The target was a HIT (histidine triad) domain-containing protein from Candidatus Chisholmbacteria, and the sequence used may represent a single domain.

Target sequence: MVPGGRITQTRHWIVEHCVGSFGVGAVVIKTKKHIEKFSECSALQTREFVKLLKSVHLAMEEVLQPEHIYVSKWGEVTPHVHFLIQPITQETKKKYQAHGPLLQAKMVQSGEIPDPKQAAQVAKKLKQWFIHNPSHYPSNNKH

The starting design, a helical minibinder of 77 residues: SNGNLSEEEKEELRAYLRAAKRMQKTFLAEFKLASRSEIKHNKSGMTKAQLRKKFKKEYKDMKRKQKASIQKKEKQL

Here is the predicted structure of the unmutated complex.
Amino acid sequence: MVPGGRITQTRHWIVEHCVGSFGVGAVVIKTKKHIEKFSECSALQTREFVKLLKSVHLAMEEVLQPEHIYVSKWGEVTPHVHFLIQPITQETKKKYQAHGPLLQAKMVQSGEIPDPKQAAQVAKKLKQWFIHNPSHYPSNNKH
Amino acid sequence: SNGNLSEEEKEELRAYLRAAKRMQKTFLAEFKLASRSEIKHNKSGMTKAQLRKKFKKEYKDMKRKQKASIQKKEKQL
């Protein structure tokens, strides 16, 4: 279970707050079905992902007003397909005096996990955005 | 928090801490993989022994910081 629970989902994907050392407001977009390579996604899963990725950006921009949004995919140790979507604020860049891959490395090396109360509050705001903006991803899977 | 958590809130915090610990273990494993690769393909200008000592220190430091972050949240229970 993650802070604030499930933010949103589509037929094939789940969005939830990241529990790793990537700051409050970072989320993971992951497949519901266990898939280890993105190239194994069906056309439907891929189409849903692209729309969901855009919608997560829009939600973060409205809720958090980040300076940047980083998108990362790794998986050498956890091969289940997942994408980290990380809002980057001025405060975070100042705290670590870095940006891009160096910032991510410093955050991981810090060992700092997100405060669960703050993470749950942000997750709930993001969830409310999706509830109030259903036109931003397929409600009936026609794509 | 100051001990005013409901039993439901405490169970949610326990579940969160379990998930965070699993992710911390993943980060440690990824650090080990990267370190072994860098030592094997060493282009750093250090000896392999110096690299191993450097990475061993960094690994211990990361593990200590991870533990401290978990302990800080556990005080809410």

The site on the target consisted largely of loops. It included Met1 and Pro3, the segments Val19 to Phe22 and Glu76 to Thr78, and the stretch from Val108 to Pro116, which leaves one helix and runs through a loop into another. All structures and binding outcomes described here were computed, and none was measured.

## Step 1: Phe27Gln

The Phe27Gln substitution, in the binder's first helix, greatly enhanced predicted affinity. The starting design had no reliably modelled placement on the target, so the phenylalanine could not be assigned contacts. The glutamine hydrogen-bonded to both the backbone and side chain of target Ser21 and packed against target Val108. Its amide, which can donate and accept hydrogen bonds, probably anchored the helix in a way an aromatic ring could not. This variant became the best design so far.

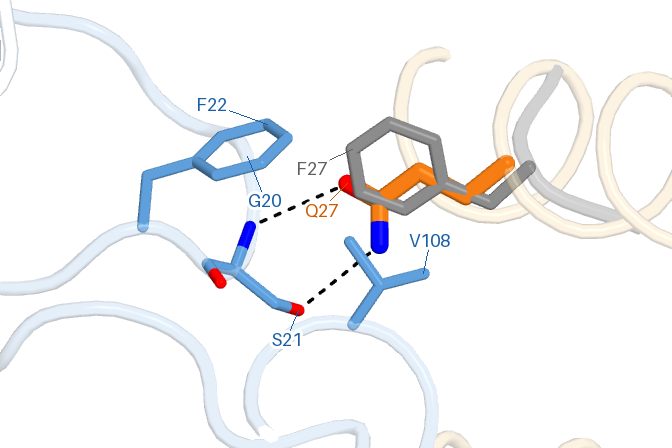
Phe27Gln, with the old side chain in gray, the new one in orange, and target Gly20, Ser21, Phe22 and Val108 in blue. Throughout, dashed lines are the polar contacts of just the one model drawn; the text goes by what most predictions agree on, which may be fewer bonds.

## Step 2: Glu58Leu

With Glu58Leu in the second helix, predicted engagement of the target was comparable to that of the best design so far. The glutamate had only grazed target Gln109, and the leucine made no lasting contact. Little seemed to depend on this side chain, and the mutation was not kept.

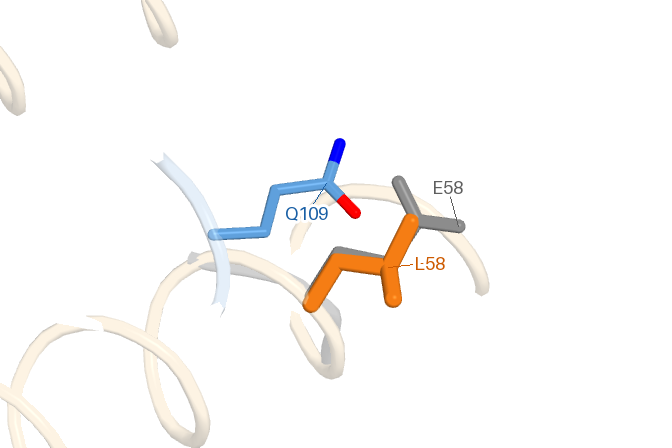
Glu58Leu beside target Gln109.

## Step 3: Ser69His

Ser69His, also in the second helix, appeared to improve modelled binding. The serine had hydrogen-bonded to the backbone of target Ile113. The histidine bonded instead to the backbone of target Ser110 and packed against Gly111 and Glu112. An imidazole ring offers a flat surface as well as polar atoms, so the gain plausibly came from covering more of the loop while still pairing with its backbone. The mutation was carried forward with Phe27Gln.

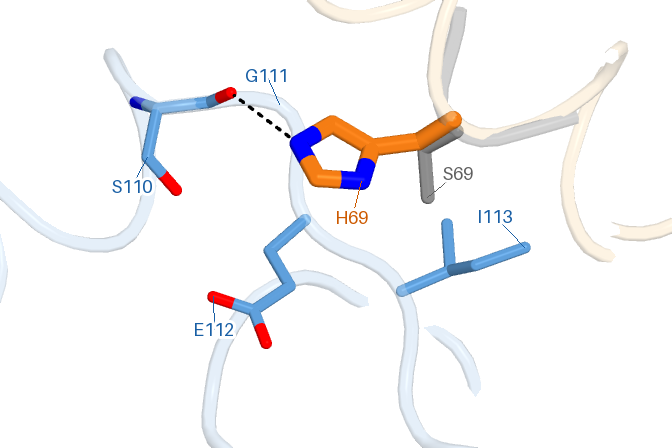
Ser69His with target Ser110, Gly111, Glu112 and Ile113.

## Step 4: Ala20Ile

Ala20Ile, in the first helix, was predicted to be highly unfavorable for binding. The alanine had lightly touched target Val19 and Ile113, and the isoleucine packed against both. Elsewhere, however, binder Tyr16 lost its packing on target Ile113, and binder Gln27 lost its hydrogen bond to the target's Ser21 backbone. The bulky, branched side chain probably wedged the helix away from these partners. Ala20 was retained.

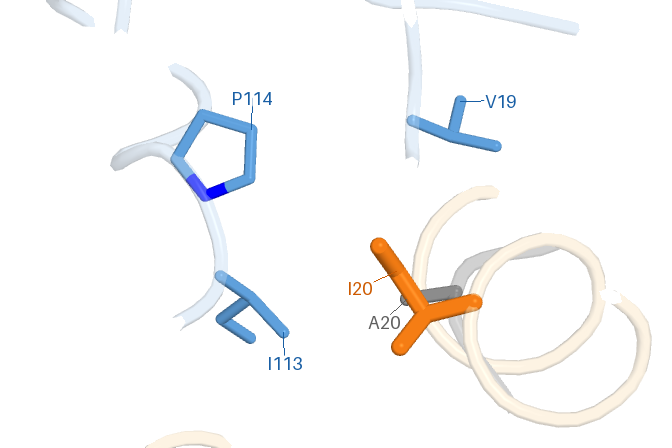
Ala20Ile with target Val19, Ile113 and Pro114.

## Step 5: Lys73Tyr

With Lys73Tyr in place, predicted binding was stronger than for the best design so far. In the second helix, the lysine had formed a salt bridge with target Asp115 and packed against Asp115 and Pro116. The tyrosine hydrogen-bonded to Asp115 and packed on target Ile113 and Pro116. Aromatic rings sit well against proline and aliphatic side chains, and this packing, with a polar link preserved, apparently outweighed the lost charge pair. The best design so far was now Phe27Gln/Ser69His/Lys73Tyr.

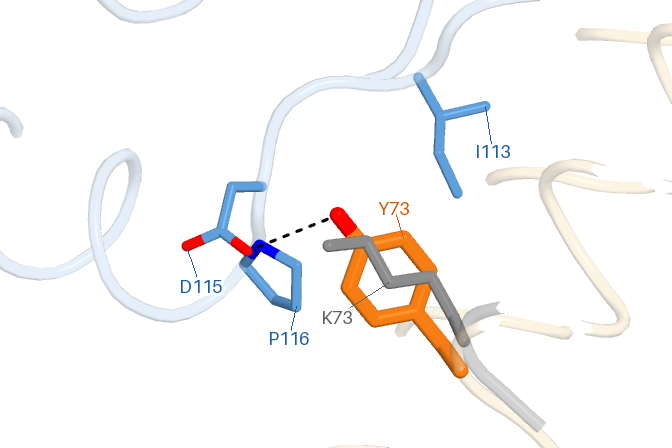
Lys73Tyr with target Ile113, Asp115 and Pro116.

## Step 6: Gln27Asn

The Gln27Asn substitution reduced predicted affinity. Asparagine still packed against target Val108 but made none of the glutamine's hydrogen bonds to target Ser21. It carries the same amide on a side chain one methylene shorter, which suggests that reach mattered as well as chemistry. Gln27 stayed.

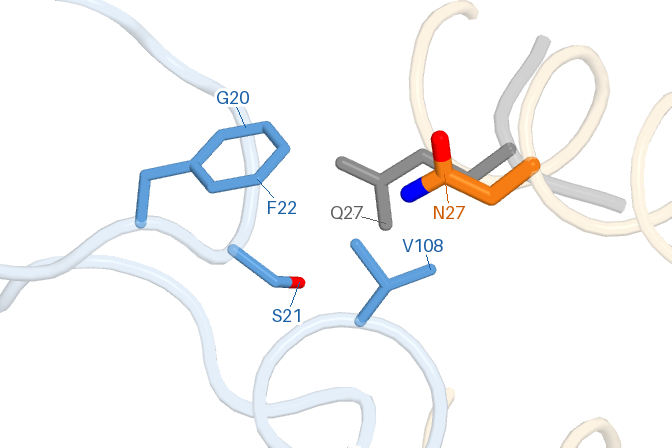
Gln27Asn with target Gly20, Ser21, Phe22 and Val108.

## Step 7: Thr26Ala

Thr26Ala left computed engagement of the target at about the level of the best design so far. The threonine, in the first helix, had packed on target Val77, whereas the alanine merely brushed Val77 and Thr78. That packing seemed to contribute little, or was perhaps offset by alanine's greater preference for helices. The mutation was not adopted.

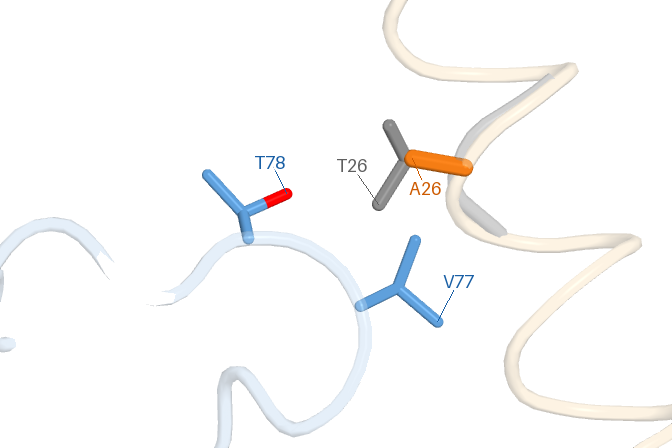
Thr26Ala beside target Val77 and Thr78.

## Step 8: Phe31Ser

Phe31Ser appeared to have no real effect on modelled binding. The phenylalanine had rested against target Gln109, and the serine held no steady contact. Meanwhile, binder Glu58 gained a hydrogen bond to the same glutamine, involving the backbone, which may have compensated for the missing ring. Phe31 remained in the first helix.

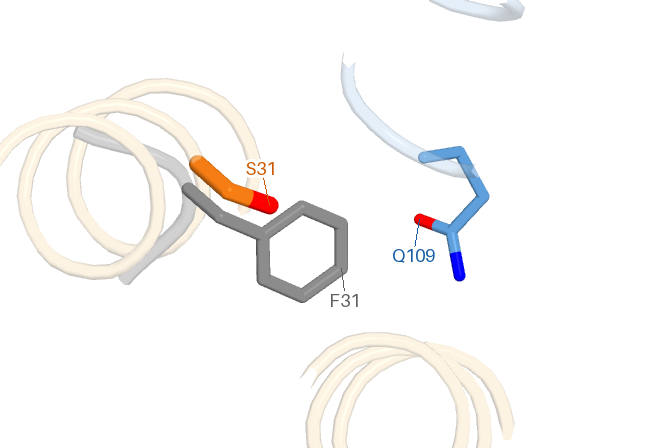
Phe31Ser beside target Gln109.

## Step 9: Arg36Glu

Arg36Glu was predicted to be neutral for binding. Neither side chain made persistent contact with the target from this position in the first helix, which probably explains why even a charge reversal mattered so little. The mutation was set aside.

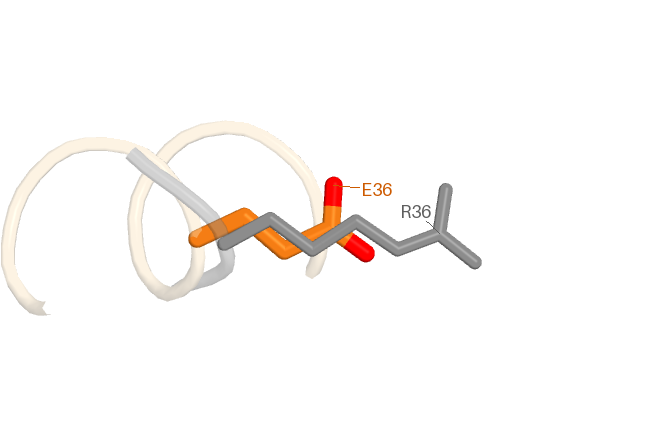
Arg36Glu, with no target residue close enough to be drawn.

## Step 10: Ala20Ser

With Ala20Ser in place, predicted binding was about the same as for the best design so far. In the current design the alanine packed on target Ile113, and the serine did likewise. Serine is polar but only slightly larger than alanine, so the contrast with isoleucine in step 4 suggested that size mattered more here than hydrophobicity. Ala20 was again retained.

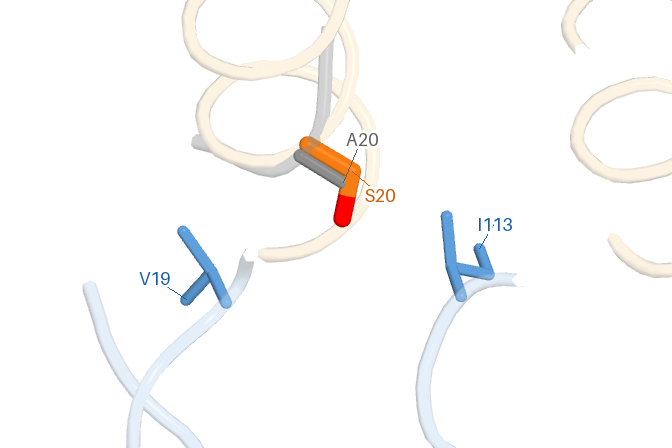
Ala20Ser with target Val19 and Ile113.

## Step 11: Arg22Asn

The Arg22Asn substitution was neutral with respect to predicted affinity. Although position 22 lay between interface residues of the first helix, neither arginine nor asparagine engaged the target consistently. Adjacent residues in a helix point about a hundred degrees apart, so a neighbor of a contact residue can have little role in binding. Arg22 was kept.

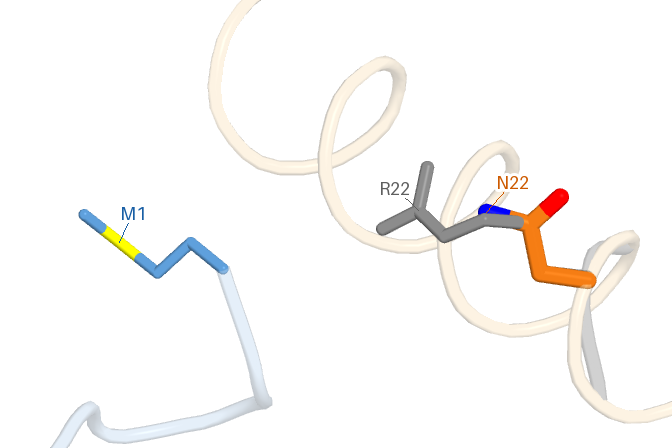
Arg22Asn near target Met1.

## Step 12: Gln66Asp

Gln66Asp lowered computed engagement of the target relative to the best design so far. Both residues made only glancing contact with target Gly111, so the contacts did not explain the result. Aspartate's poor fit in helices could have affected the second helix, or its charge could have been unwelcome near a target loop carrying Glu112 and Asp115. The mutation was discarded.

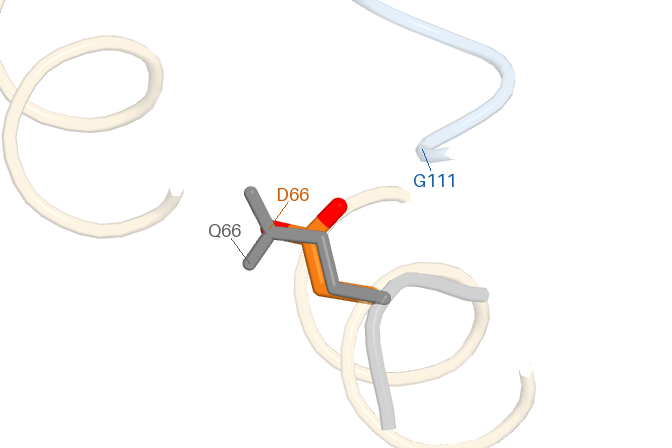
Gln66Asp beside target Gly111.

## Step 13: Leu33His

Leu33His appeared to leave modelled binding unchanged. The leucine, in the first helix, had skimmed target Glu76 and Val77, while the histidine packed against Glu76 and hydrogen-bonded to it. A bond at an exposed edge must compete with water, which may be why it brought no clear benefit. Leu33 stayed.

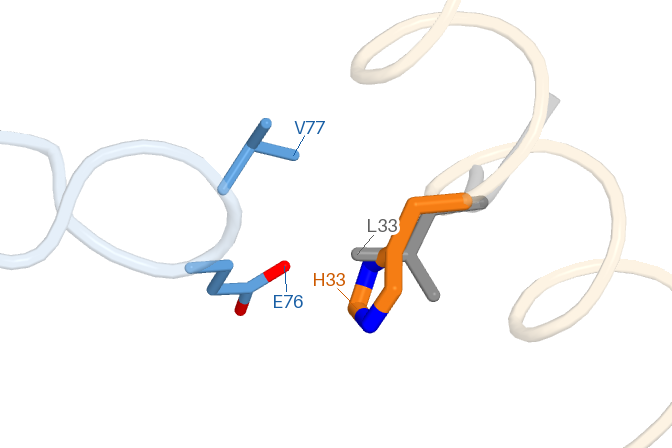
Leu33His with target Glu76 and Val77.

## Step 14: Lys65Asn

Lys65Asn, in the second helix, was neutral for predicted binding. The asparagine preserved the lysine's packing on target Ser110 and added a hydrogen bond to the backbone of target Gln109. As in the previous step, an additional polar contact did not yield a better design, possibly because it only replaced a bond to water. The mutation was not carried forward.

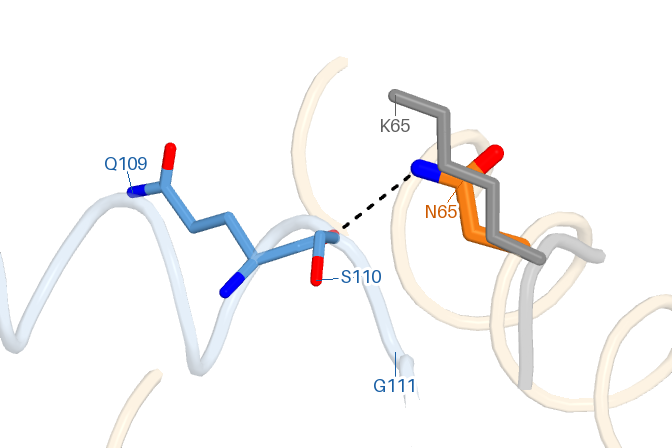
Lys65Asn with target Gln109, Ser110 and Gly111.

## Step 15: Leu13Tyr

With Leu13Tyr in the first helix, predicted binding was weaker than for the best design so far. The tyrosine packed on target Pro116, which the leucine had scarcely reached, and binder Tyr16 gained packing on target Pro114. However, binder Tyr73 lost its hydrogen bond to target Asp115. The new ring may have crowded a corner that Tyr73 already occupied, costing more than it added. Leu13 was retained.

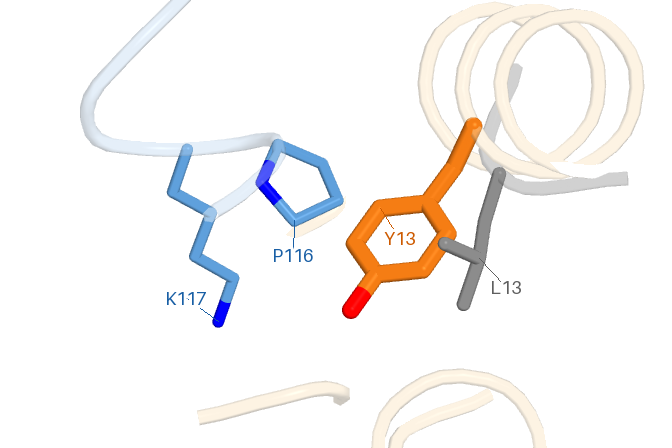
Leu13Tyr with target Pro116 and Lys117.

## Step 16: Gln24Phe

The Gln24Phe substitution reduced computed affinity. From the first helix, the glutamine had made slight contact with target Gly111 and Ile113, and the phenylalanine packed against both. At the same time, binder His69 lost its hydrogen bond to the backbone of target Ser110. The added bulk probably disturbed the fit between this loop and the second helix, and the mutation was rejected.

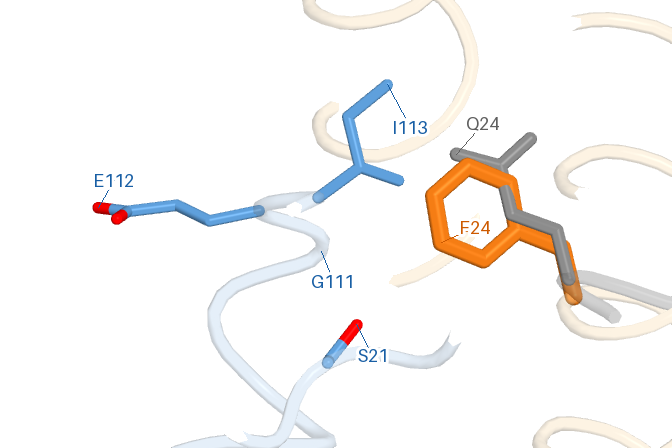
Gln24Phe with target Ser21, Gly111, Glu112 and Ile113.

## Step 17: Leu33Glu

After Leu33Glu, predicted engagement of the target was comparable to that of the best design so far. The glutamate gave up the leucine's faint contacts with target Glu76 and Val77 and formed no stable replacements. Leucine, histidine and glutamate thus performed alike, suggesting a peripheral position. The mutation was not kept.

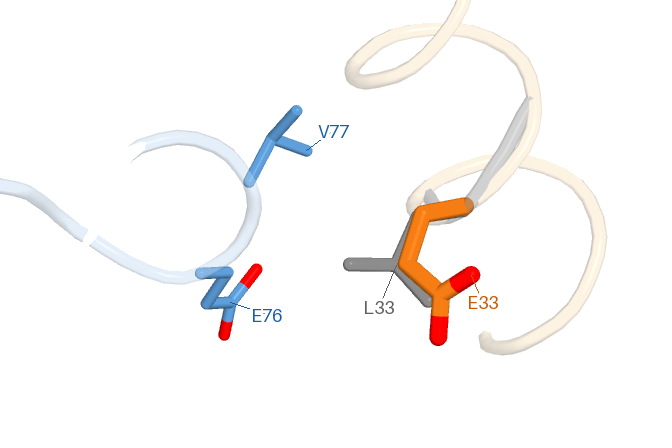
Leu33Glu with target Glu76 and Val77.

## The final design

The best design overall was Phe27Gln/Ser69His/Lys73Tyr. It was predicted to bind far better than the starting design, and its interface was modelled with confidence.

Final sequence: SNGNLSEEEKEELRAYLRAAKRMQKTQLAEFKLASRSEIKHNKSGMTKAQLRKKFKKEYKDMKRKQKAHIQKYEKQL

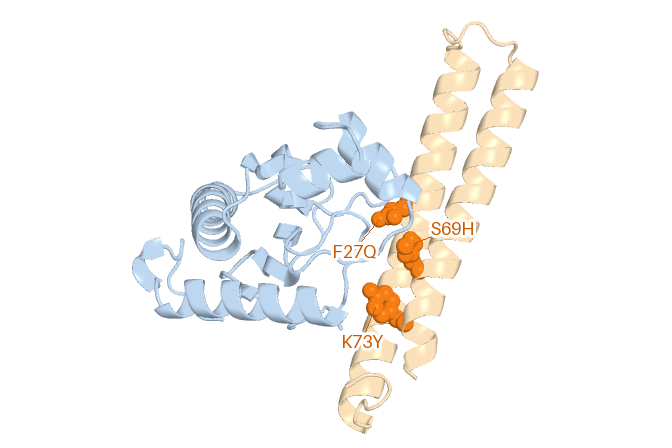
The whole final complex, with the target in pale blue, the binder in pale orange, and side chains that differ from the start as orange spheres.

## What the target wants from a binder

The predictions favored three side chains in particular. Binder position 27 called for glutamine, whose amide reached target Ser21 where the shorter asparagine did not. Position 69 favored histidine, which bonded to the target's Ser110 backbone and lay along Gly111 and Glu112. Position 73 favored tyrosine, which combined packing on target Ile113 and Pro116 with a hydrogen bond to Asp115.

Several untested residues completed the modelled interface. Binder Tyr16 packed on target Pro3, Val19, Ile113 and Pro116 and hydrogen-bonded to the Pro114 backbone. Binder Met23 covered target Val19 and Gly20, binder Met62 met target Val108 and Gln109, and binder Ala29 and Glu30 rested on target Val77.

Binder position 20 was best kept small, as alanine or serine. Positions 22, 26, 31, 33, 36, 58 and 65 tolerated the mutations tried, with no clear predicted gain. The predictions argued against aspartate at position 66 and against the bulkier isoleucine at 20, tyrosine at 13 and phenylalanine at 24. Each of these larger residues gained packing while Gln27, Tyr73 or His69 lost a hydrogen bond, so the modelled interface favored preserving those bonds over filling the space around them.